The starting design was a 125-residue nanobody (VHH) modelled against a DUF552 domain-containing protein from Micromonospora. The target sequence may represent just one domain of that protein.

Target: MRVSPLEYQTATIDIVEALKQGRVVSIDFSAMQAYEAARLADFCNGLAVISGSWIFRMAENVIVITRES

Starting design: QVQLVESGGGLVQTGGSLRLSCAASGRTSSIYNMGWFRQAPGKEREFVSSINLRRGITFYANSVKGRFTISRDNAKNTVYLQMNSLKAEDTAVYYCAANPREFTLSALASDYDYWGQGTQVTVSS

Folding the sequences together gives this model.
């Protein structure tokens, strides 16, 4: 699943739902304002900790989140 | 306070193999990831591979997948890059890098705090 979000809150909902379904999520932050991208990046880091997910940073504005199991 | 020293570079023919080593010393308990970047003359430094030292999760650039293998020996604080099926375009200075990021493997050089001085790999035809 690939997402290119504009706003933090809708992005968090979509990311969580995709991970619950066992999907690999690719996130491109490049269209977000810097402060919203930073919030979303922090959210993804916290999500990785609690959900057993792993993050691969592919580029400055692109990450991939996948569940470990 | 972390020092990285690369070794194993050299001259090899196309199709050949080399194994690079990177030994870490100093406050090695503060690093979670180690990896390799390379820089050819006239080009920007590019990501090759990285490994998380705690869980062994690996990350590879597409250009090296299937040919290069990163591995770790935590008892020696050392990572290795096994380079097989070498091509002329693999010619570069190879740099070891490390960072303290717990749950992320990064292809961005700016995410790495510690760097070695590099080892030259030259692939001749």
């Amino acid at each position: 699943m690939r997402v290119s979000p504009l706003e933090y809150q809708t992005a968090t909902i979509d990311i969580v739902e995709a991970l619950k379904q066992g999907r690999v999520v690719s996130i491109d932050f490049s269209a977000m304002q810097a402060y919203e991208a930073a919030r979303l990046a922090d959210f993804c880091n916290g999500l990785a900790v609690i959900s057993g997910s792993w993050i691969f940073r592919m580029a400055e504005n692109v990450i991939v989140i996948t569940r470990e199991s | 306070q972390v020092q990285l020293v690369e070794s194993g570079g050299g001259l090899v023919q196309t199709g050949g193999s080399l194994r690079l080593s990177c030994a870490a010393s100093g406050r090695t308990s503060s690093i979670y990831n180690m990896g390799w970047f390379r820089q050819a003359p006239g080009k920007e430094r590019e990501f090759v591979s990285s490994i998380n030292l705690r869980r062994g999760i690996t990350f590879y650039a597409n250009s090296v997948k299937g040919r290069f293998t990163i591995s770790r020996d935590n008892a020696k604080n050392t990572v290795y890059l096994q380079m097989n099926s070498l091509k002329a375009e693999d010619t570069a200075v190879y740099y070891c890098a490390a960072n303290p990021r717990e749950f992320t493997l990064s292809a961005l050089a700016s995410d790495y705090d510690y760097w070695g001085q590099g080892t030259q790999v030259t692939v001749s035809s």

All structures and binding effects described here were model predictions, and experiments might show something different. Residues are numbered sequentially along each chain, without an antibody numbering scheme.

The nanobody sat on a target strand running from Ser53 to Ala59. Its CDR3 loop paired with that strand through backbone hydrogen bonds: binder Phe103 with target Ile55, Leu105 with Ile55 and Arg57, and Ala107 with Arg57. In the same loop, Thr104 rested on target Ile55 and Leu108 covered the far end of the strand. Binder Asp111 formed a salt bridge with target Arg57, while binder Arg101 brought a like charge near it. From CDR2, Asn52, Arg55, Ile57 and Phe59 together covered the target's Trp54, Phe56 and Met58, and Arg55 also made a salt bridge with target Glu68.

## Trial 1: N52M/I57A/L105I

The first trial changed three binder residues around the target's two interface aromatics. Asn52 had touched target Trp54, Ile57 had touched Trp54 and Phe56, and Leu105 had rested on Phe56 while pairing with the strand. The combination was predicted to be deleterious, and the starting design remained the current lead.

The model could not place the variant reliably, so there were no new contacts to read. Lost packing at 57, extra length at 52 or branching near the backbone at 105 could each have contributed.

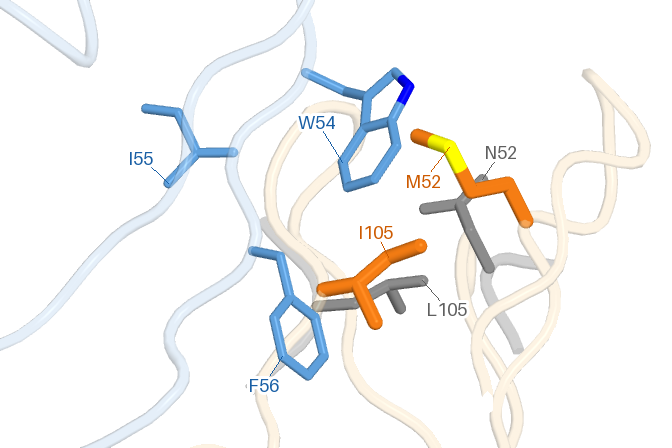
Binder substitutions L105I and N52M, with old side chains in gray, new ones in orange, and target Trp54, Ile55 and Phe56 in blue. Only one of the repeated predictions is pictured each time, with dashes for its possible hydrogen bonds; only those that persist from model to model count as bonds in the text.

## Trial 2: I57L/S106H/L108Y

Before these substitutions, binder Ile57 lay on target Trp54 and Phe56, Ser106 only grazed target Arg57, and Leu108 lay against Arg57, Ala59 and Glu60. The variant was a far poorer predicted binder and was dropped.

No dependable binding arrangement emerged. Two new rings may have crowded the part of CDR3 that followed the strand, though their effects could not be separated from that of I57L.

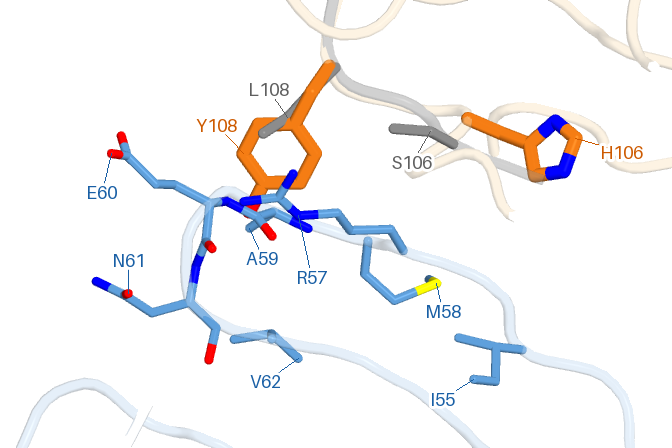
L108Y and S106H overlaid on the earlier design's pose, with target residues including Arg57, Met58, Ala59 and Glu60.

## Trial 3: I57V

This substitution removed one carbon from binder Ile57, which touched target Trp54 and Phe56. It was predicted to be neutral, and the current lead did not change.

Valine still reached both rings, although binder Ala107 lost its contact with target Met58. The smaller branched side chain appeared sufficient for this patch.

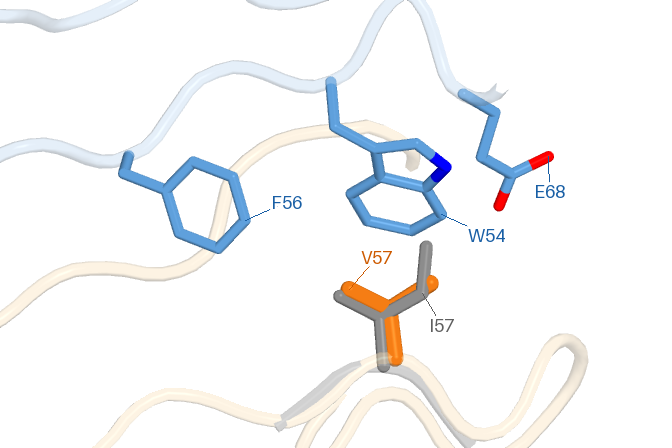
I57V beside target Trp54, Phe56 and Glu68.

## Trial 4: F103H

Histidine replaced binder Phe103, which had leaned on Val49 in the target's helix and shared a backbone hydrogen bond with target Ile55. By the model, the variant was more likely to bind, and it became the current lead.

His103 kept both interactions, added contacts with target Ala48 and Trp54, and hydrogen-bonded to the backbone of target Ser53. The likely advantage was that histidine offered a flat ring for packing together with nitrogens able to satisfy a backbone polar group, which a phenyl ring lacks.

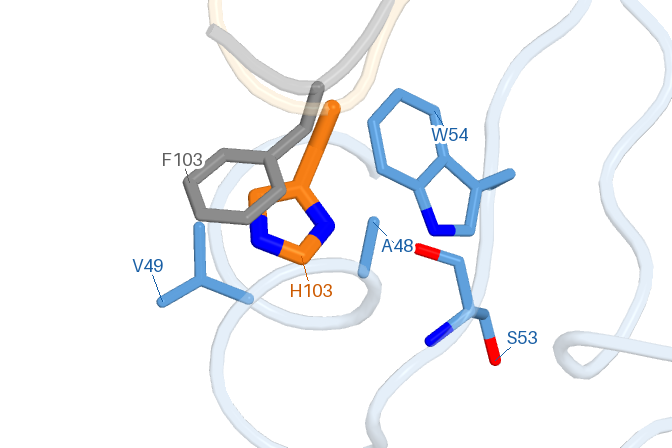
F103H among target Ala48, Val49, Ser53 and Trp54.

## Trial 5: F59Y/L108W/D111N

In the current lead, binder Phe59 covered target Phe56 and Met58, Leu108 touched target Arg57, Ala59 and Glu60, and Asp111 paired with the charge of Arg57. Replacing all three was predicted to be strongly deleterious, and none of the substitutions was kept.

The variant's position on the target was uncertain. Plausible causes included the lost charge at 111, the bulk of tryptophan at 108 and a hydroxyl on a nonpolar patch at 59, but the trial did not distinguish among them.

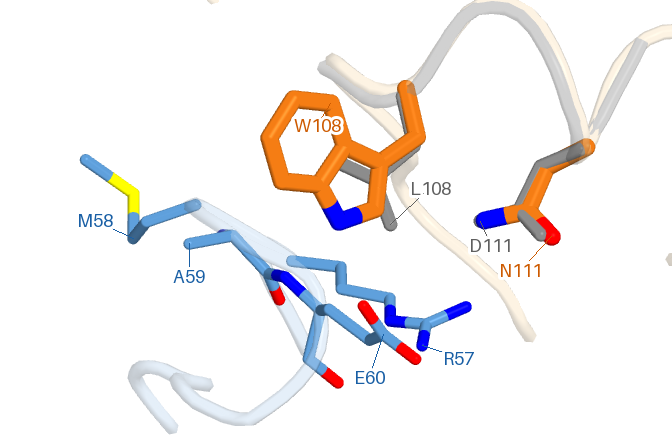
L108W and D111N superimposed on the earlier design's pose, near target Arg57, Met58, Ala59 and Glu60.

## Trial 6: N52H

Binder Asn52, a small polar residue against target Trp54, was changed to histidine. The result was a much poorer predicted binder, so asparagine stayed.

His52 still touched Trp54, but the surrounding contacts shifted. Binder Ile57 lost target Phe56 and binder Phe59 lost target Met58, while binder Phe47 and Ala107 came against Phe56. The larger side chain probably displaced CDR2 from its seat. Binder Arg101 also no longer lay near target Arg57, but any relief from repulsion evidently did not compensate.

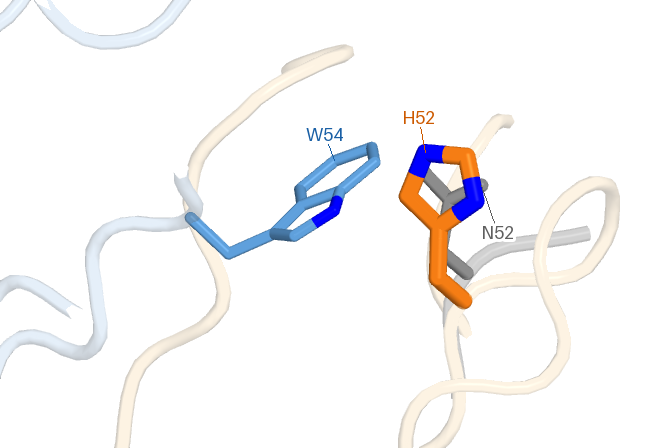
N52H next to target Trp54.

## Trial 7: I57V

Valine was tried again at binder position 57, now in the His103 background, where Ile57 touched target Glu68 as well as Trp54 and Phe56. The model rated the variant about as likely to bind as the current lead, which was retained.

Val57 held both aromatic contacts and gave up Glu68, while binder Leu105 gained a contact with target Trp54. The extra reach of isoleucine seemed to matter little.

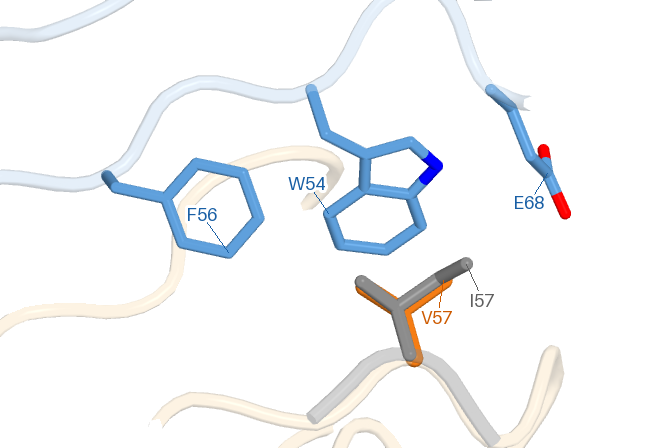
I57V with target Trp54, Phe56 and Glu68.

## Trial 8: I57V/N99D/E102R

Here I57V was combined with two charge changes in CDR3. Binder Ile57 had touched target Trp54, Phe56 and Glu68, whereas Asn99 and Glu102 had made no lasting contact with the target. The set was predicted to be beneficial, and all three substitutions entered the current lead.

Val57 lay on Trp54 and Phe56, Asp99 remained out of steady contact, and Arg102 only brushed Trp54. Binder Leu105 gained Trp54, and binder Arg101 was no longer close to target Arg57. Since I57V alone had been neutral, the gain probably involved one or both charge changes, perhaps through a loop adjustment that eased repulsion. Neither could be credited individually.

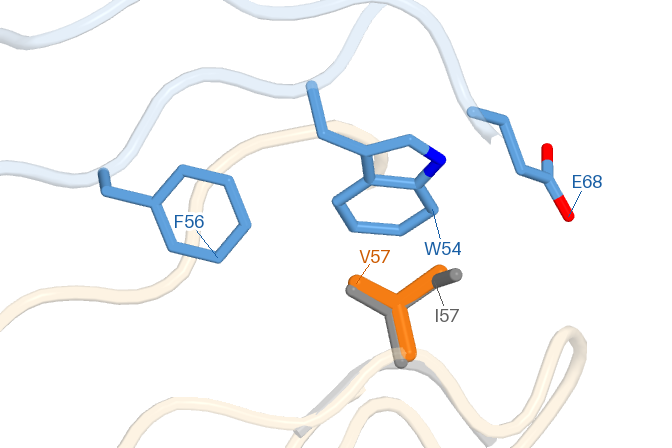
The I57V substitution of this variant, against target Trp54, Phe56 and Glu68.

## Trial 9: R101L

Leucine replaced binder Arg101, which by this point had no persistent contact with the target. The predicted effect was neutral, and arginine was kept.

Leu101 did not engage the target either. With the arginine already clear of target Arg57, there was presumably little repulsion left to remove.

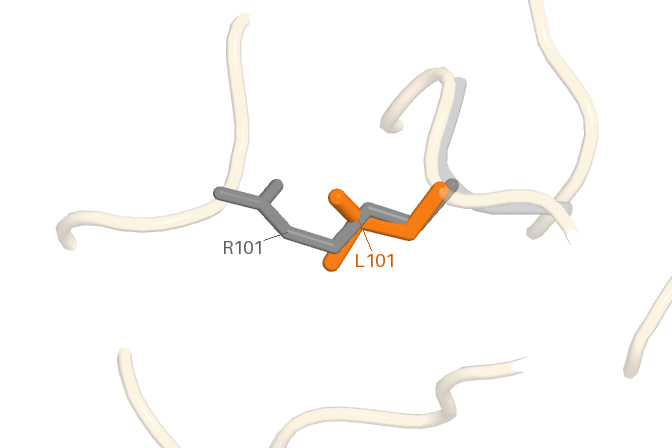
R101L, with no target residue near enough to be drawn.

## Trial 10: V57K/H103V/A107S

All three substitutions fell in the interface. Binder Val57 had rested on target Trp54 and Phe56. His103 had touched target Ala48 and Val49 and bonded to the backbone at Ser53 and Ile55, and Ala107 had paired with target Arg57 and touched Met58. This variant was much less likely to bind, by the model, and was set aside.

It yielded no trustworthy pose. Valine could not have supplied histidine's side-chain hydrogen bond, and lysine and serine added polarity at nonpolar contacts, so any of the three may have contributed.

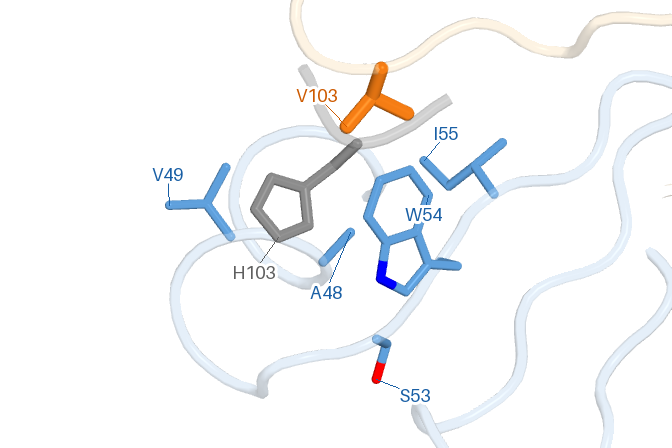
H103V placed on the earlier design's pose, with target Ala48, Val49, Ser53, Trp54 and Ile55.

## Trial 11: Y32D

Binder Tyr32, a CDR1 residue without a stable target contact, was changed to aspartate. This gave a better predicted binder, which became the current lead.

Asp32 made no stable contact either, so the contacts did not explain the gain. An indirect effect on loop shape or overall charge was possible.

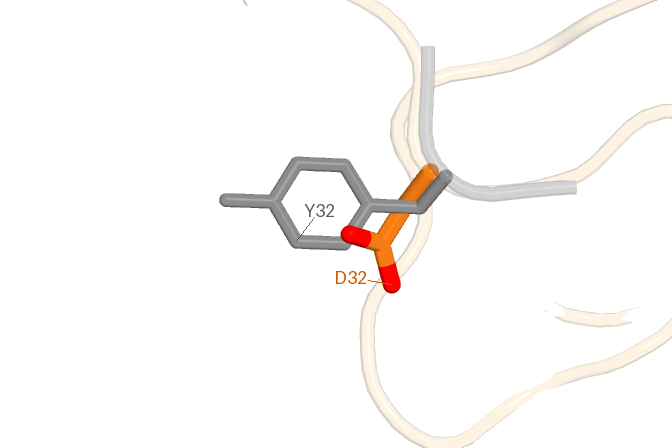
Y32D, with no target residue within drawing distance.

## Trial 12: L105F

Phenylalanine replaced binder Leu105, which sat against target Trp54 and Phe56 and made backbone hydrogen bonds with Ile55 and Arg57. The substitution was predicted to be highly deleterious and was not carried forward.

Phe105 preserved those interactions, but binder Val57 lost target Phe56 and binder Phe59 lost target Met58. Binder Phe47 and Ala107 met Phe56 instead. This resembled the rearrangement after N52H, suggesting that extra bulk near Trp54 disturbed the neighbouring packing even when the substituted residue kept its own partners.

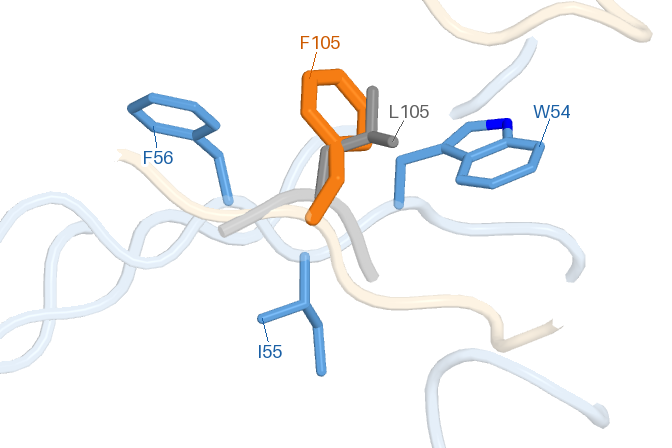
L105F against target Trp54, Ile55 and Phe56.

## Trial 13: H103E

Binder His103 was exchanged for glutamate. In the current lead it touched target Ala48, Val49 and Trp54 and hydrogen-bonded to the backbone at Ser53 and Ile55. The model found the variant far less likely to bind, and histidine stayed.

Glu103 retained only the Val49 contact and the backbone pairing with Ile55. Phenylalanine had lacked the same interactions, which supported the idea that this site favored a ring able to hydrogen-bond. Partly burying a negative charge may have added a further cost.

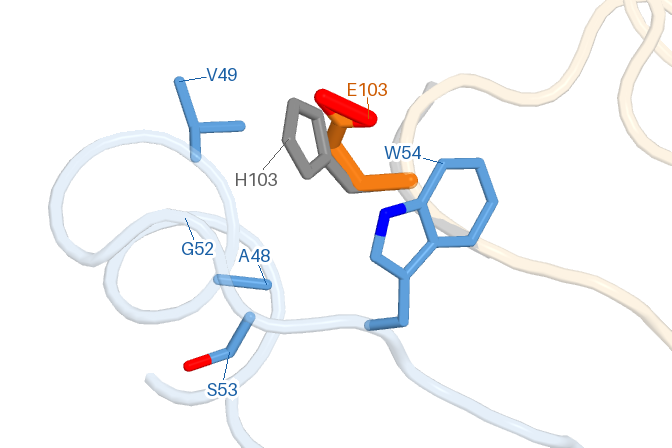
H103E among target Ala48, Val49, Gly52, Ser53 and Trp54.

## Trial 14: V57I

This trial restored the original isoleucine in place of binder Val57, which lay on target Trp54 and Phe56. The reversal was predicted to be neutral, so the current lead kept valine.

Ile57 touched both rings and regained target Glu68. As in the earlier comparisons, the two branched residues appeared interchangeable.

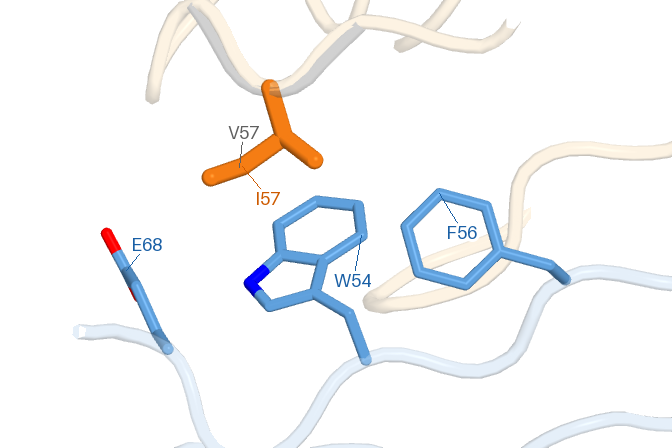
V57I beside target Trp54, Phe56 and Glu68.

## Trial 15: N52M

Methionine was tried alone in place of binder Asn52, the neighbour of target Trp54. It made a far poorer predicted binder and was discarded.

Met52 maintained the Trp54 contact. However, binder Val57, Phe59 and His103 lost target Phe56, Met58 and Ala48, respectively, while binder Phe47 and Ala107 moved onto Phe56. Because histidine and methionine differ chemically yet caused similar shifts, size was the likeliest problem.

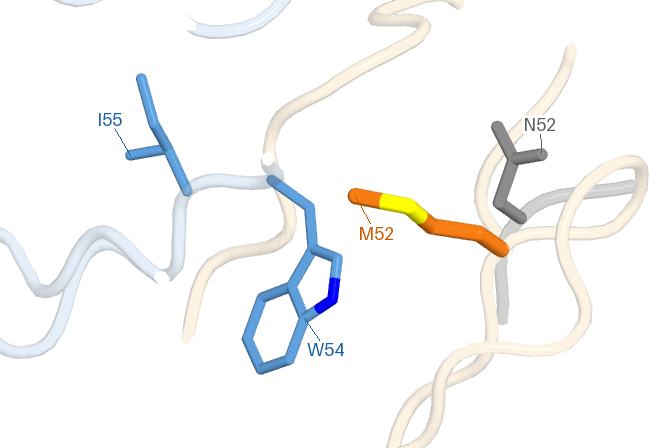
N52M near target Trp54 and Ile55.

## Trial 16: L108I

Binder Leu108, which touched target Arg57, Ala59 and Glu60, was replaced by its isomer isoleucine. The variant was a comparable predicted binder, and the current lead stood.

Ile108 kept Arg57 and Ala59 but lost Glu60, while binder Phe59 picked up a contact with target Arg57. The position seemed to tolerate a different shape at the same size.

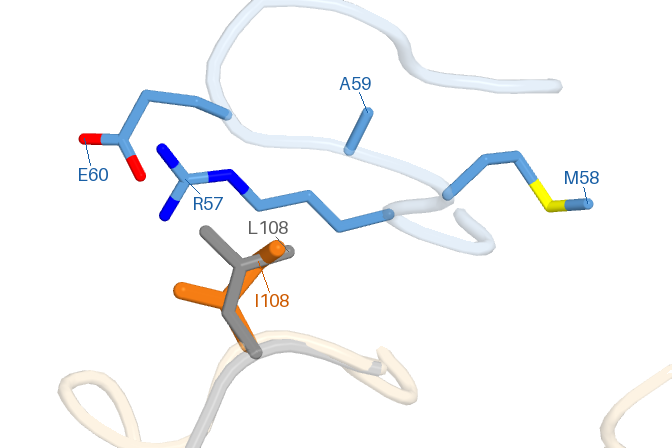
L108I alongside target Arg57, Met58, Ala59 and Glu60.

## The final design

The best design was the one reached in trial 11, carrying Y32D/I57V/N99D/E102R/F103H. It was a far better predicted binder than the starting design, and its interface was modelled with confidence.

Final design: QVQLVESGGGLVQTGGSLRLSCAASGRTSSIDNMGWFRQAPGKEREFVSSINLRRGVTFYANSVKGRFTISRDNAKNTVYLQMNSLKAEDTAVYYCAADPRRHTLSALASDYDYWGQGTQVTVSS

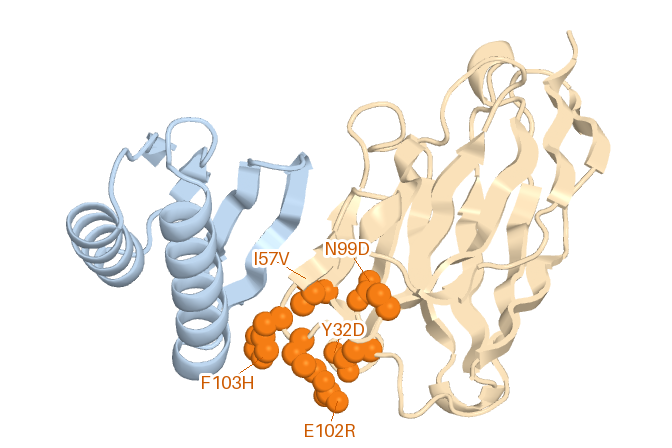
The whole final complex, with the target in pale blue, the binder in pale orange, and side chains that differ from the start as orange spheres.

## What the predictions favor

The predictions favor a binder whose CDR3 pairs with the backbone of target Ile55 and Arg57 through positions 103, 105 and 107. Histidine was the best residue tried at 103, probably because it both packed against the target helix and bonded to the backbone of Ser53. Leucine suited 105, and either leucine or isoleucine suited 108. In CDR2, the model favors the compact Asn52 against target Trp54, and valine or isoleucine at 57 over Trp54 and Phe56.

The final interface also kept binder Phe59 on target Phe56 and Met58, binder Thor104 on target Ile55, and salt bridges from binder Arg55 to target Glu68 and binder Asp111 to target Arg57, although none was tested alone. Outside the main contacts, Y32D and the set containing N99D/E102R were favored for reasons that remained uncertain.

The clearest things to avoid, by these predictions, are larger side chains at binder positions 52 and 105, which appeared to unseat the CDR2 packing, and glutamate at 103. Aromatic residues at 108 and alanine or lysine at 57 also warrant caution, though they were only tried alongside other substitutions.